Reading the interface of a minibinder for an OsmC family peroxiredoxin

The target is an OsmC family peroxiredoxin from Actinomycetota: MAATATARWEGSLDDGSGTMSTATGLSGAFSKASRFADGAGTNPEELIGAAHAGCFSMYLSLLLSKNGTPPNSIETTAKVSIQVGDSGPTIDKISLSTVVDVDLPAEDINGFAEQAKTDCPVSKALASVESVKLTVTKG

The starting design is a helical minibinder of 81 residues: SEYERRLRELRAMGRRLAEGGPDAELANELLIRIMKNRRDVRASGLSEAERQRLLRAIARVMDRNTERIEEAHEAARAAAQ

Here is the predicted structure of the unmutated complex.
Amino acid sequence: MAATATARWEGSLDDGSGTMSTATGLSGAFSKASRFADGAGTNPEELIGAAHAGCFSMYLSLLLSKNGTPPNSIETTAKVSIQVGDSGPTIDKISLSTVVDVDLPAEDINGFAEQAKTDCPVSKALASVESVKLTVTKG
Amino acid sequence: SEYERRLRELRAMGRRLAEGGPDAELANELLIRIMKNRRDVRASGLSEAERQRLLRAIARVMDRNTERIEEAHEAARAAAQ
């Protein structure tokens, strides 16, 4: 199975702009300003964050459901940091913060969430990110 | 507005978290309220401009507090061991 996404960029980095889109209708404009400053629009880091938060939440739901305790809700926020150094820009940290509404003690939720952080496919695809931290709160 | 009041409360909680030592209970409550306020603004009848303004403000509160929340949870986990 595969999913398709497209981006079109026009012009120079400094003066140009682009659009990212998916086959299913998500789209957003982006530019140098939206990525490295406070300009309007989306950016690649935001899309990585959405993918990671989504994959993590789906995987955690799977683990909790296999335990016999399906969640009422899982809400995950991903903060994806980019640092510009001598060798260029690098995504070097992701912070996942999740609030889980499920009938389990917080300690048990923590265990399942740590497993989801390790095992979800997007986490594996992002294994080169230097720091990935997880904060778990029972809802 | 009610959303402006809630935003002021979020900012106040962030300041309390910043000024005190690690406090997992405060960190948890802040995170829960940030996420609820974000959902409520998205579902509101406010104009698109006002929704975007509030969502950006809530995102800044989250951004300022992400590391403090992480530290509070790490401290609580260490104390429980």

The site lies across the target's beta strands. From binder helix 2, Leu31, Ile32 and Met35 gather around target Val99, Asn28 hydrogen-bonds to target Thr137, and Arg38 and Arg39 pair with target Glu75. From helix 3, the acidic Asp63, Glu67, Glu70 and Glu74 face target Lys79, Lys93 and Lys133.

Each variant makes substitutions in the incumbent, the best binder so far, and is compared with it. All structures and outcomes here are computed, not measured in a lab.

Would Leu31 to Asn, Asp63 to Ser and Glu74 to Thr make binding worse or better? Prediction: far worse. The variant has no reliable pose. It gives up a nonpolar side chain against target Ser97 and Val99 and the acids paired with target Lys79 and Lys133, and any of these losses could matter.

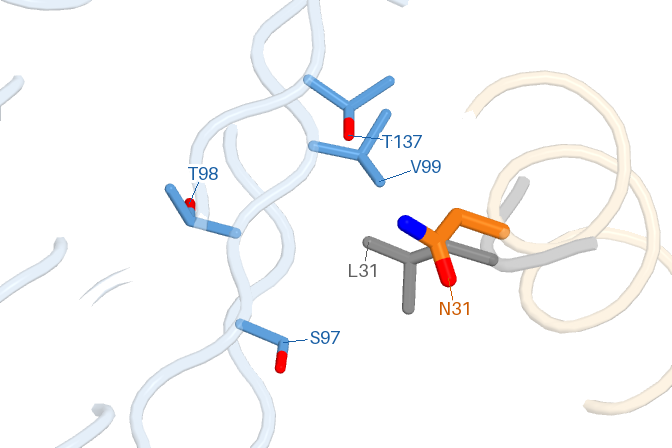
Leu31 to Asn is overlaid on the earlier pose, with the old side chain gray, the new one orange, and target Ser97, Thr98, Val99 and Thr137 blue. Throughout, dashed lines are the polar contacts of just the one model drawn; the description keeps to bonds found in a majority of the models.

Do Asp63 to Gly, Glu67 to Lys and Glu70 to Ser disrupt association with the target? Prediction: yes, severely. No convincing arrangement emerges. The original acids form salt bridges with target Lys79 and Lys93, so removing them while adding a positive charge plausibly spoils the electrostatic match.

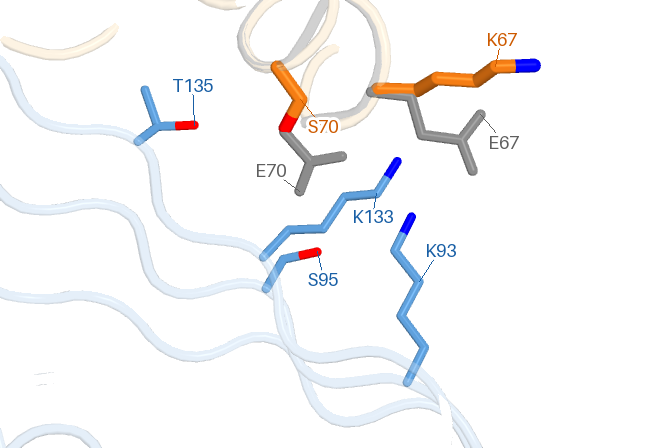
Glu70 to Ser and Glu67 to Lys are overlaid on the earlier pose near target Lys93, Ser95 and Lys133.

After Asp63 to Gln, does binding go down? Prediction: yes, sharply. Asp63 meets target Lys79 through packing, a salt bridge and a backbone hydrogen bond. With the longer, neutral glutamine, the binder cannot be placed with confidence, which could reflect either length or charge.

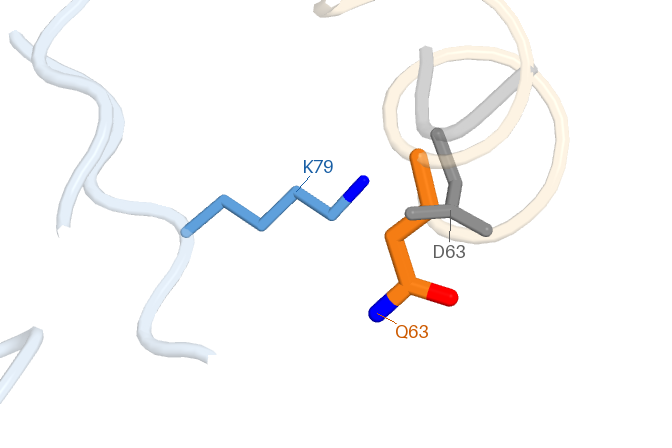
Asp63 to Gln is shown beside target Lys79.

Is binding better with Met62 to Phe, Glu70 to Pro and Glu74 to Pro? Prediction: no, far worse. The pose becomes uncertain. The prolines remove acids facing target Lys93 and Lys133 and probably distort helix 3, obscuring any effect of phenylalanine where Met62 rests on target Thr77.

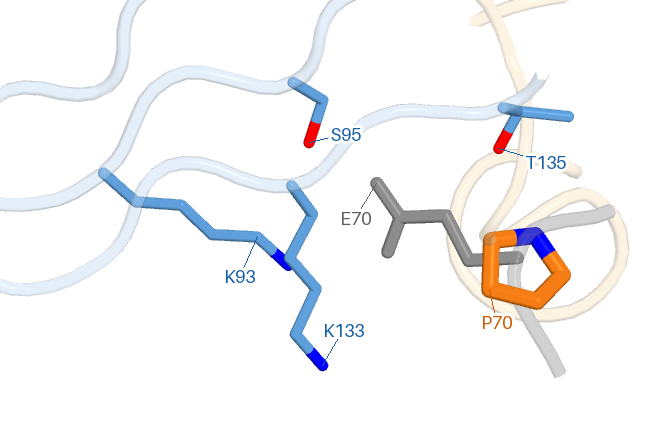
Glu70 to Pro is overlaid on the earlier pose near target Lys93, Ser95 and Lys133.

Would Glu70 to Ala weaken binding or strengthen it? Prediction: weaken it greatly. Glu70 pairs with target Lys93, hydrogen-bonds to Ser95 and lies against Lys133. Alanine suits a helix well, so the lack of a dependable pose points to the loss of these side-chain contacts.

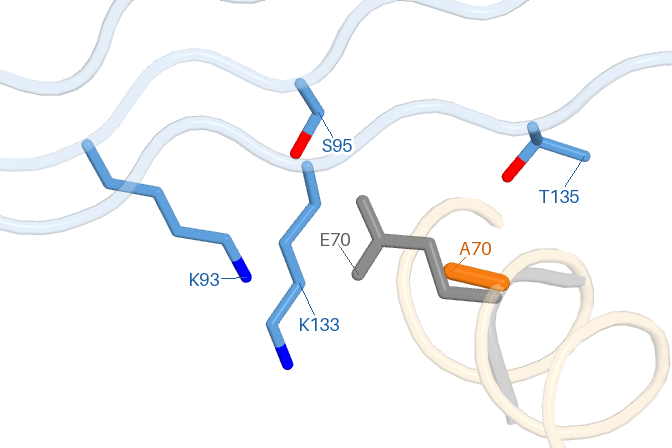
Glu70 to Ala is set on the earlier pose among target Lys93, Ser95, Lys133 and Thr135.

Does Leu31 to Pro disrupt association? Prediction: yes, badly. No clear docking is found. Proline lacks leucine's reach toward target Ser97 and Val99, and because it cannot donate a backbone hydrogen bond, it may also bend helix 2.

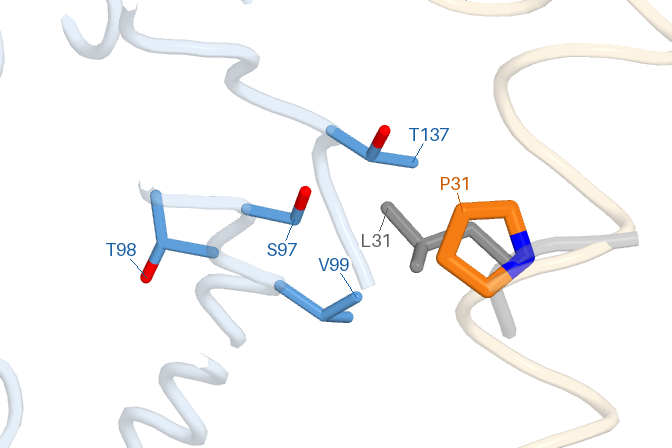
Leu31 to Pro is overlaid on the earlier pose beside target Ser97 and Val99.

After Asp63 to Glu, does binding fall? Prediction: yes, steeply. The charge is preserved, yet the pose is again unreliable. Together with the glutamine result, this suggests that the spot beside target Lys79 suits aspartate's shorter shape.

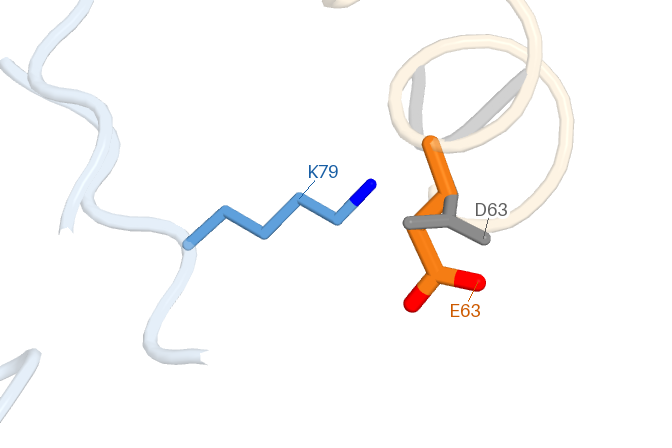
Asp63 to Glu is set on the earlier pose next to target Lys79.

Does the design bind better with Glu70 to Thr? Prediction: no, much worse. Its placement is unresolved. Threonine can form hydrogen bonds, but it is uncharged and probably too short to reach target Lys93 and Ser95 as glutamate does.

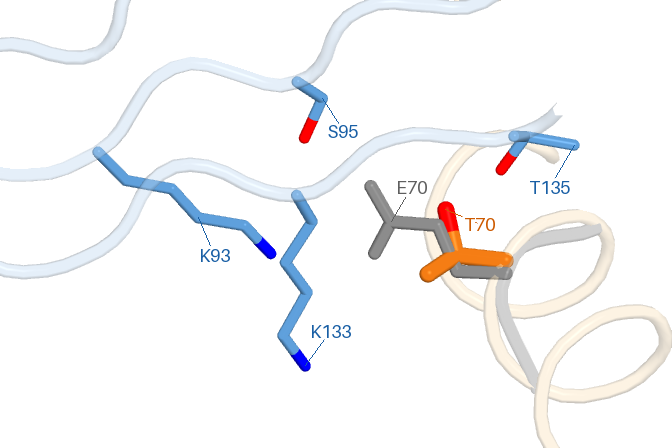
Glu70 to Thr is overlaid on the earlier pose near target Lys93, Ser95 and Lys133.

Would Met35 to Asn make binding worse or better? Prediction: better. Methionine lies against target Glu75 and Val99, whereas asparagine keeps only Glu75, and binder Arg38 loses its hydrogen bond to target Thr77. A small polar amide may be a better neighbor for the charged glutamate, though the contacts alone do not explain the gain. This variant becomes the incumbent.

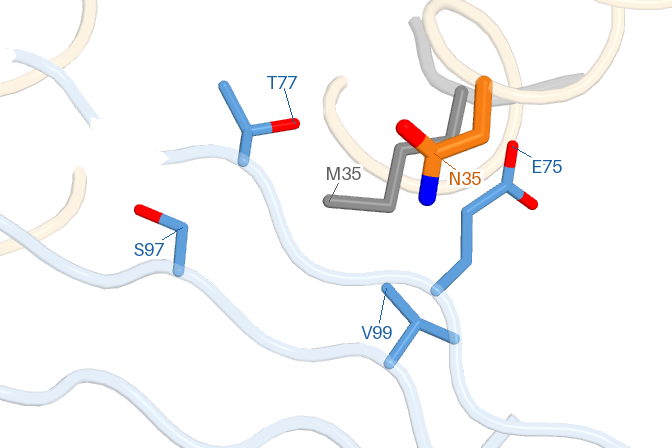
Met35 to Asn is shown with target Glu75, Thr77, Ser97 and Val99.

Do Asn28 to Asp, Met62 to Tyr and Thr66 to Ile disrupt association? Prediction: yes, severely. The original residues touch target Thr137, Thr77 and Lys79, respectively. Without a trustworthy new pose, this variant alone cannot show which substitution does the harm.

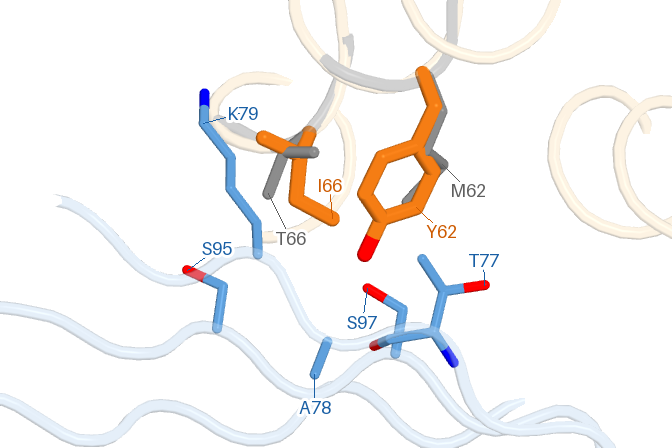
Met62 to Tyr and Thr66 to Ile are overlaid on the earlier pose near target Thr77, Lys79 and Ser97.

After Asn28 to Asp, Arg42 to Leu and Met62 to Tyr, does binding go down? Prediction: no, it rises greatly. Tyr62 keeps the contact with target Thr77 and extends to Ser97, adding packing and a hydrogen bond. Asp28 holds target Thr137 as asparagine does, and binder position 42 has no lasting target contact before or after. Binder Asp63 loses its salt bridge but otherwise stays engaged with target Lys79.

Tyrosine's ring and hydroxyl offer the most visible explanation, although no variant isolates them. The preceding variant shares Asp28 and Tyr62, so Ile66 probably hurts, Leu42 helps, or both. All three substitutions join Asn35 in the new incumbent.

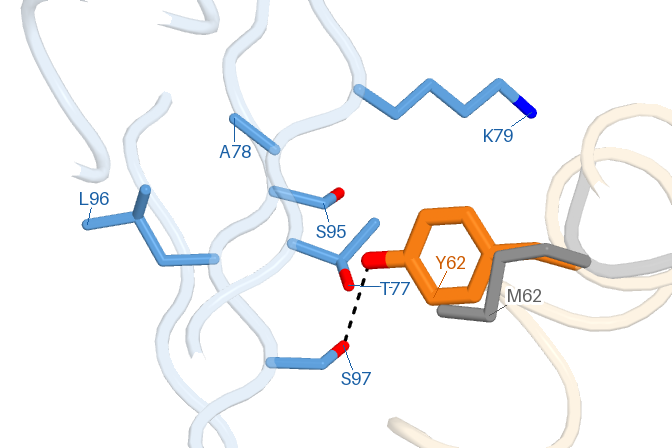
Met62 to Tyr is shown with target Thr77, Lys79, Ser95 and Ser97.

Is binding better with Arg38 to Ser, Glu70 to Thr and His73 to Trp? Prediction: no, far worse. The binder adopts a different pose. Its residue 38 moves from grazing target Glu75 and Thr77 to meeting Glu114 and Thr118, while its residue 73 leaves target Thr135 for Lys93 and Lys133. Thr70 hydrogen-bonds to target Lys133 but lacks glutamate's links to Lys93 and Ser95. That substitution is a likely contributor, given its earlier result alone.

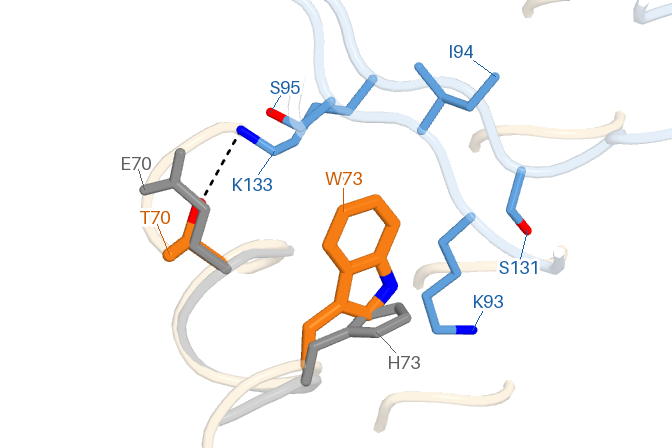
His73 to Trp and Glu70 to Thr appear near target Lys93 and Lys133, with the old binder overlaid on the new pose.

Would Asp28 to Gly, Glu67 to Asp and His73 to Lys weaken binding or strengthen it? Prediction: weaken it greatly. No credible pose results. In the incumbent, Asp28 bonds to target Thr137, Glu67 only brushes target Lys93, and His73 rests on target Thr135. Another lysine near this positive patch may be unfavorable, but the effects are not separated here.

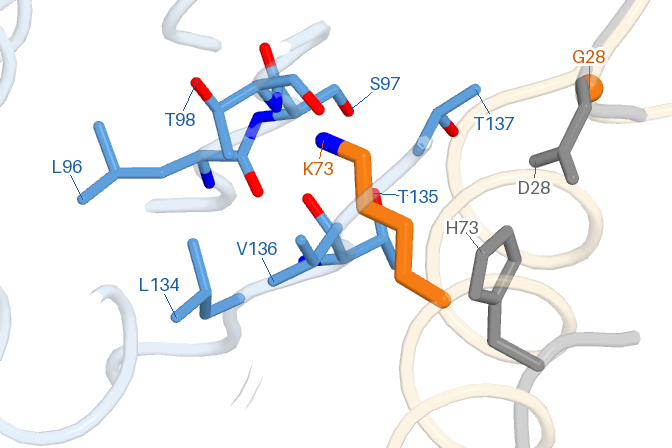
His73 to Lys and Asp28 to Gly are set on the earlier pose near target Thr135 and Thr137.

Does Asp28 to Gly alone disrupt association? Prediction: no, it is about the same. Glycine loses the hydrogen bond to target Thr137 and hardly reaches that residue. The bond therefore seems dispensable, which shifts suspicion in the previous variant toward binder positions 67 and 73. The incumbent keeps Asp28.

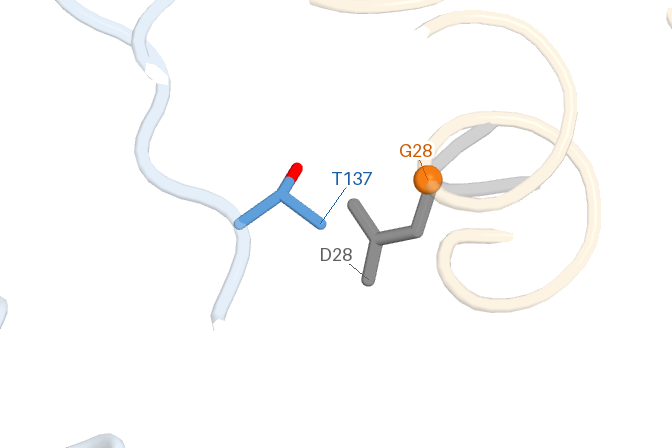
Asp28 to Gly is shown beside target Thr137.

After Thr66 to Asp, Ile69 to Thr and Glu70 to Asp, does binding fall? Prediction: yes, sharply. Asp66 replaces packing against target Lys79 with a salt bridge, but Thr69 nearly loses touch with target Thr135. The shorter Asp70 misses target Lys93 and Ser95, and binder Glu74 no longer pairs with target Lys133. The new salt bridge apparently cannot offset these losses.

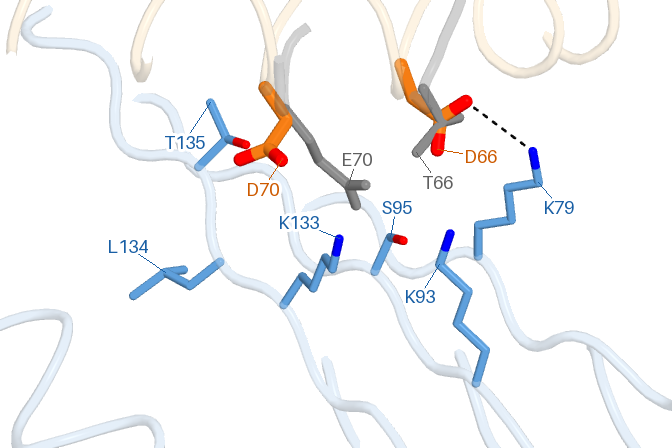
Glu70 to Asp and Thr66 to Asp are shown with target Lys79, Lys93, Ser95 and Lys133.

Does the design bind better with Asp28 to His, Asn35 to Val and Tyr62 to Met? Prediction: no, much worse. Its position on the target is uncertain. Methionine lacks the hydroxyl suited to target Ser97, though histidine near target Thr137 or nonpolar valine near target Glu75 could also contribute.

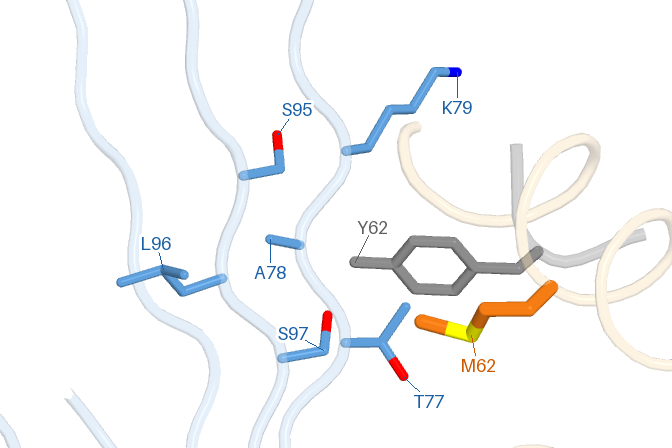
Tyr62 to Met is shown with target Thr77, Lys79, Ser95 and Ser97.

Would Ile32 to Met make binding worse or better? Prediction: neither, it stays about level. Methionine retains the contact with target Val99 and drops Thr137, while binder Arg56 gains a contact with target Ala40. Either nonpolar side chain appears adequate, and the incumbent keeps Ile32.

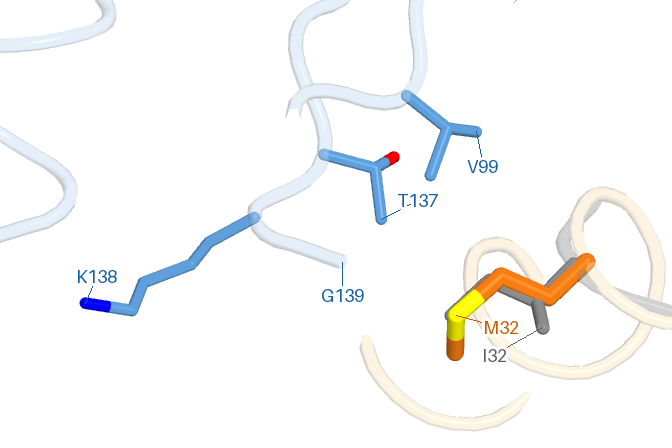
Ile32 to Met is shown near target Val99 and Thr137.

Do Leu31 to Tyr, Arg39 to Ile and Asp63 to Leu disrupt association? Prediction: yes, severely. There is no reliable pose to inspect. Tyrosine may crowd target Ser97, isoleucine cannot form arginine's salt bridge with target Glu75, and leucine replaces the sensitive aspartate beside target Lys79.

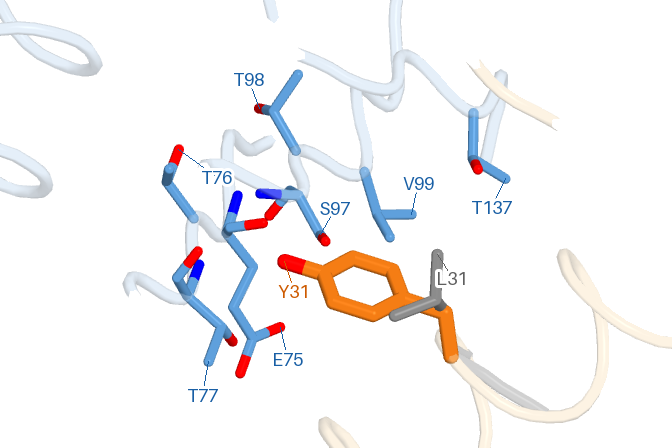
Leu31 to Tyr is overlaid on the earlier pose near target Glu75, Thr77, Ser97 and Val99.

The best design overall carries Asn28 to Asp, Met35 to Asn, Arg42 to Leu and Met62 to Tyr. It has a confidently modelled interface and is predicted to bind far better than the start.

Its sequence is: SEYERRLRELRAMGRRLAEGGPDAELADELLIRINKNRRDVLASGLSEAERQRLLRAIARVYDRNTERIEEAHEAARAAAQ

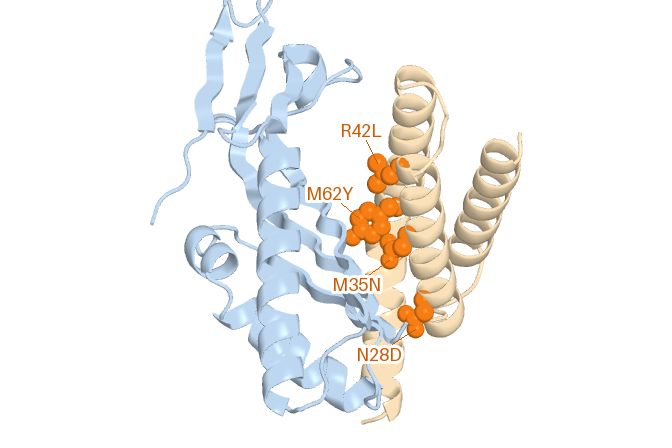
The final complex is shown with the target pale blue, the binder pale orange and the side chains that differ from the start as orange spheres.

On binder helix 3, the predictions favor acids of the right length: aspartate at 63 beside target Lys79, and glutamate at 70 reaching target Lys93 and Ser95. Single substitutions support both. Grouped substitutions suggest, less firmly, tyrosine at 62 across target Thr77 and Ser97, along with keeping Thr66 against target Lys79, Ile69 and His73 against target Thr135, and Glu74 paired with target Lys133.

On helix 2, they favor asparagine over methionine at 35, beside target Glu75, with Leu31 retained against target Ser97 and probably Arg39 as a partner for that glutamate. Binder position 32 accepts isoleucine or methionine against target Val99, and position 28 tolerates glycine. The predictions argue against prolines in these helices, against resizing or neutralizing Asp63 and Glu70, and, more tentatively, against adding positive charge opposite the target's lysines.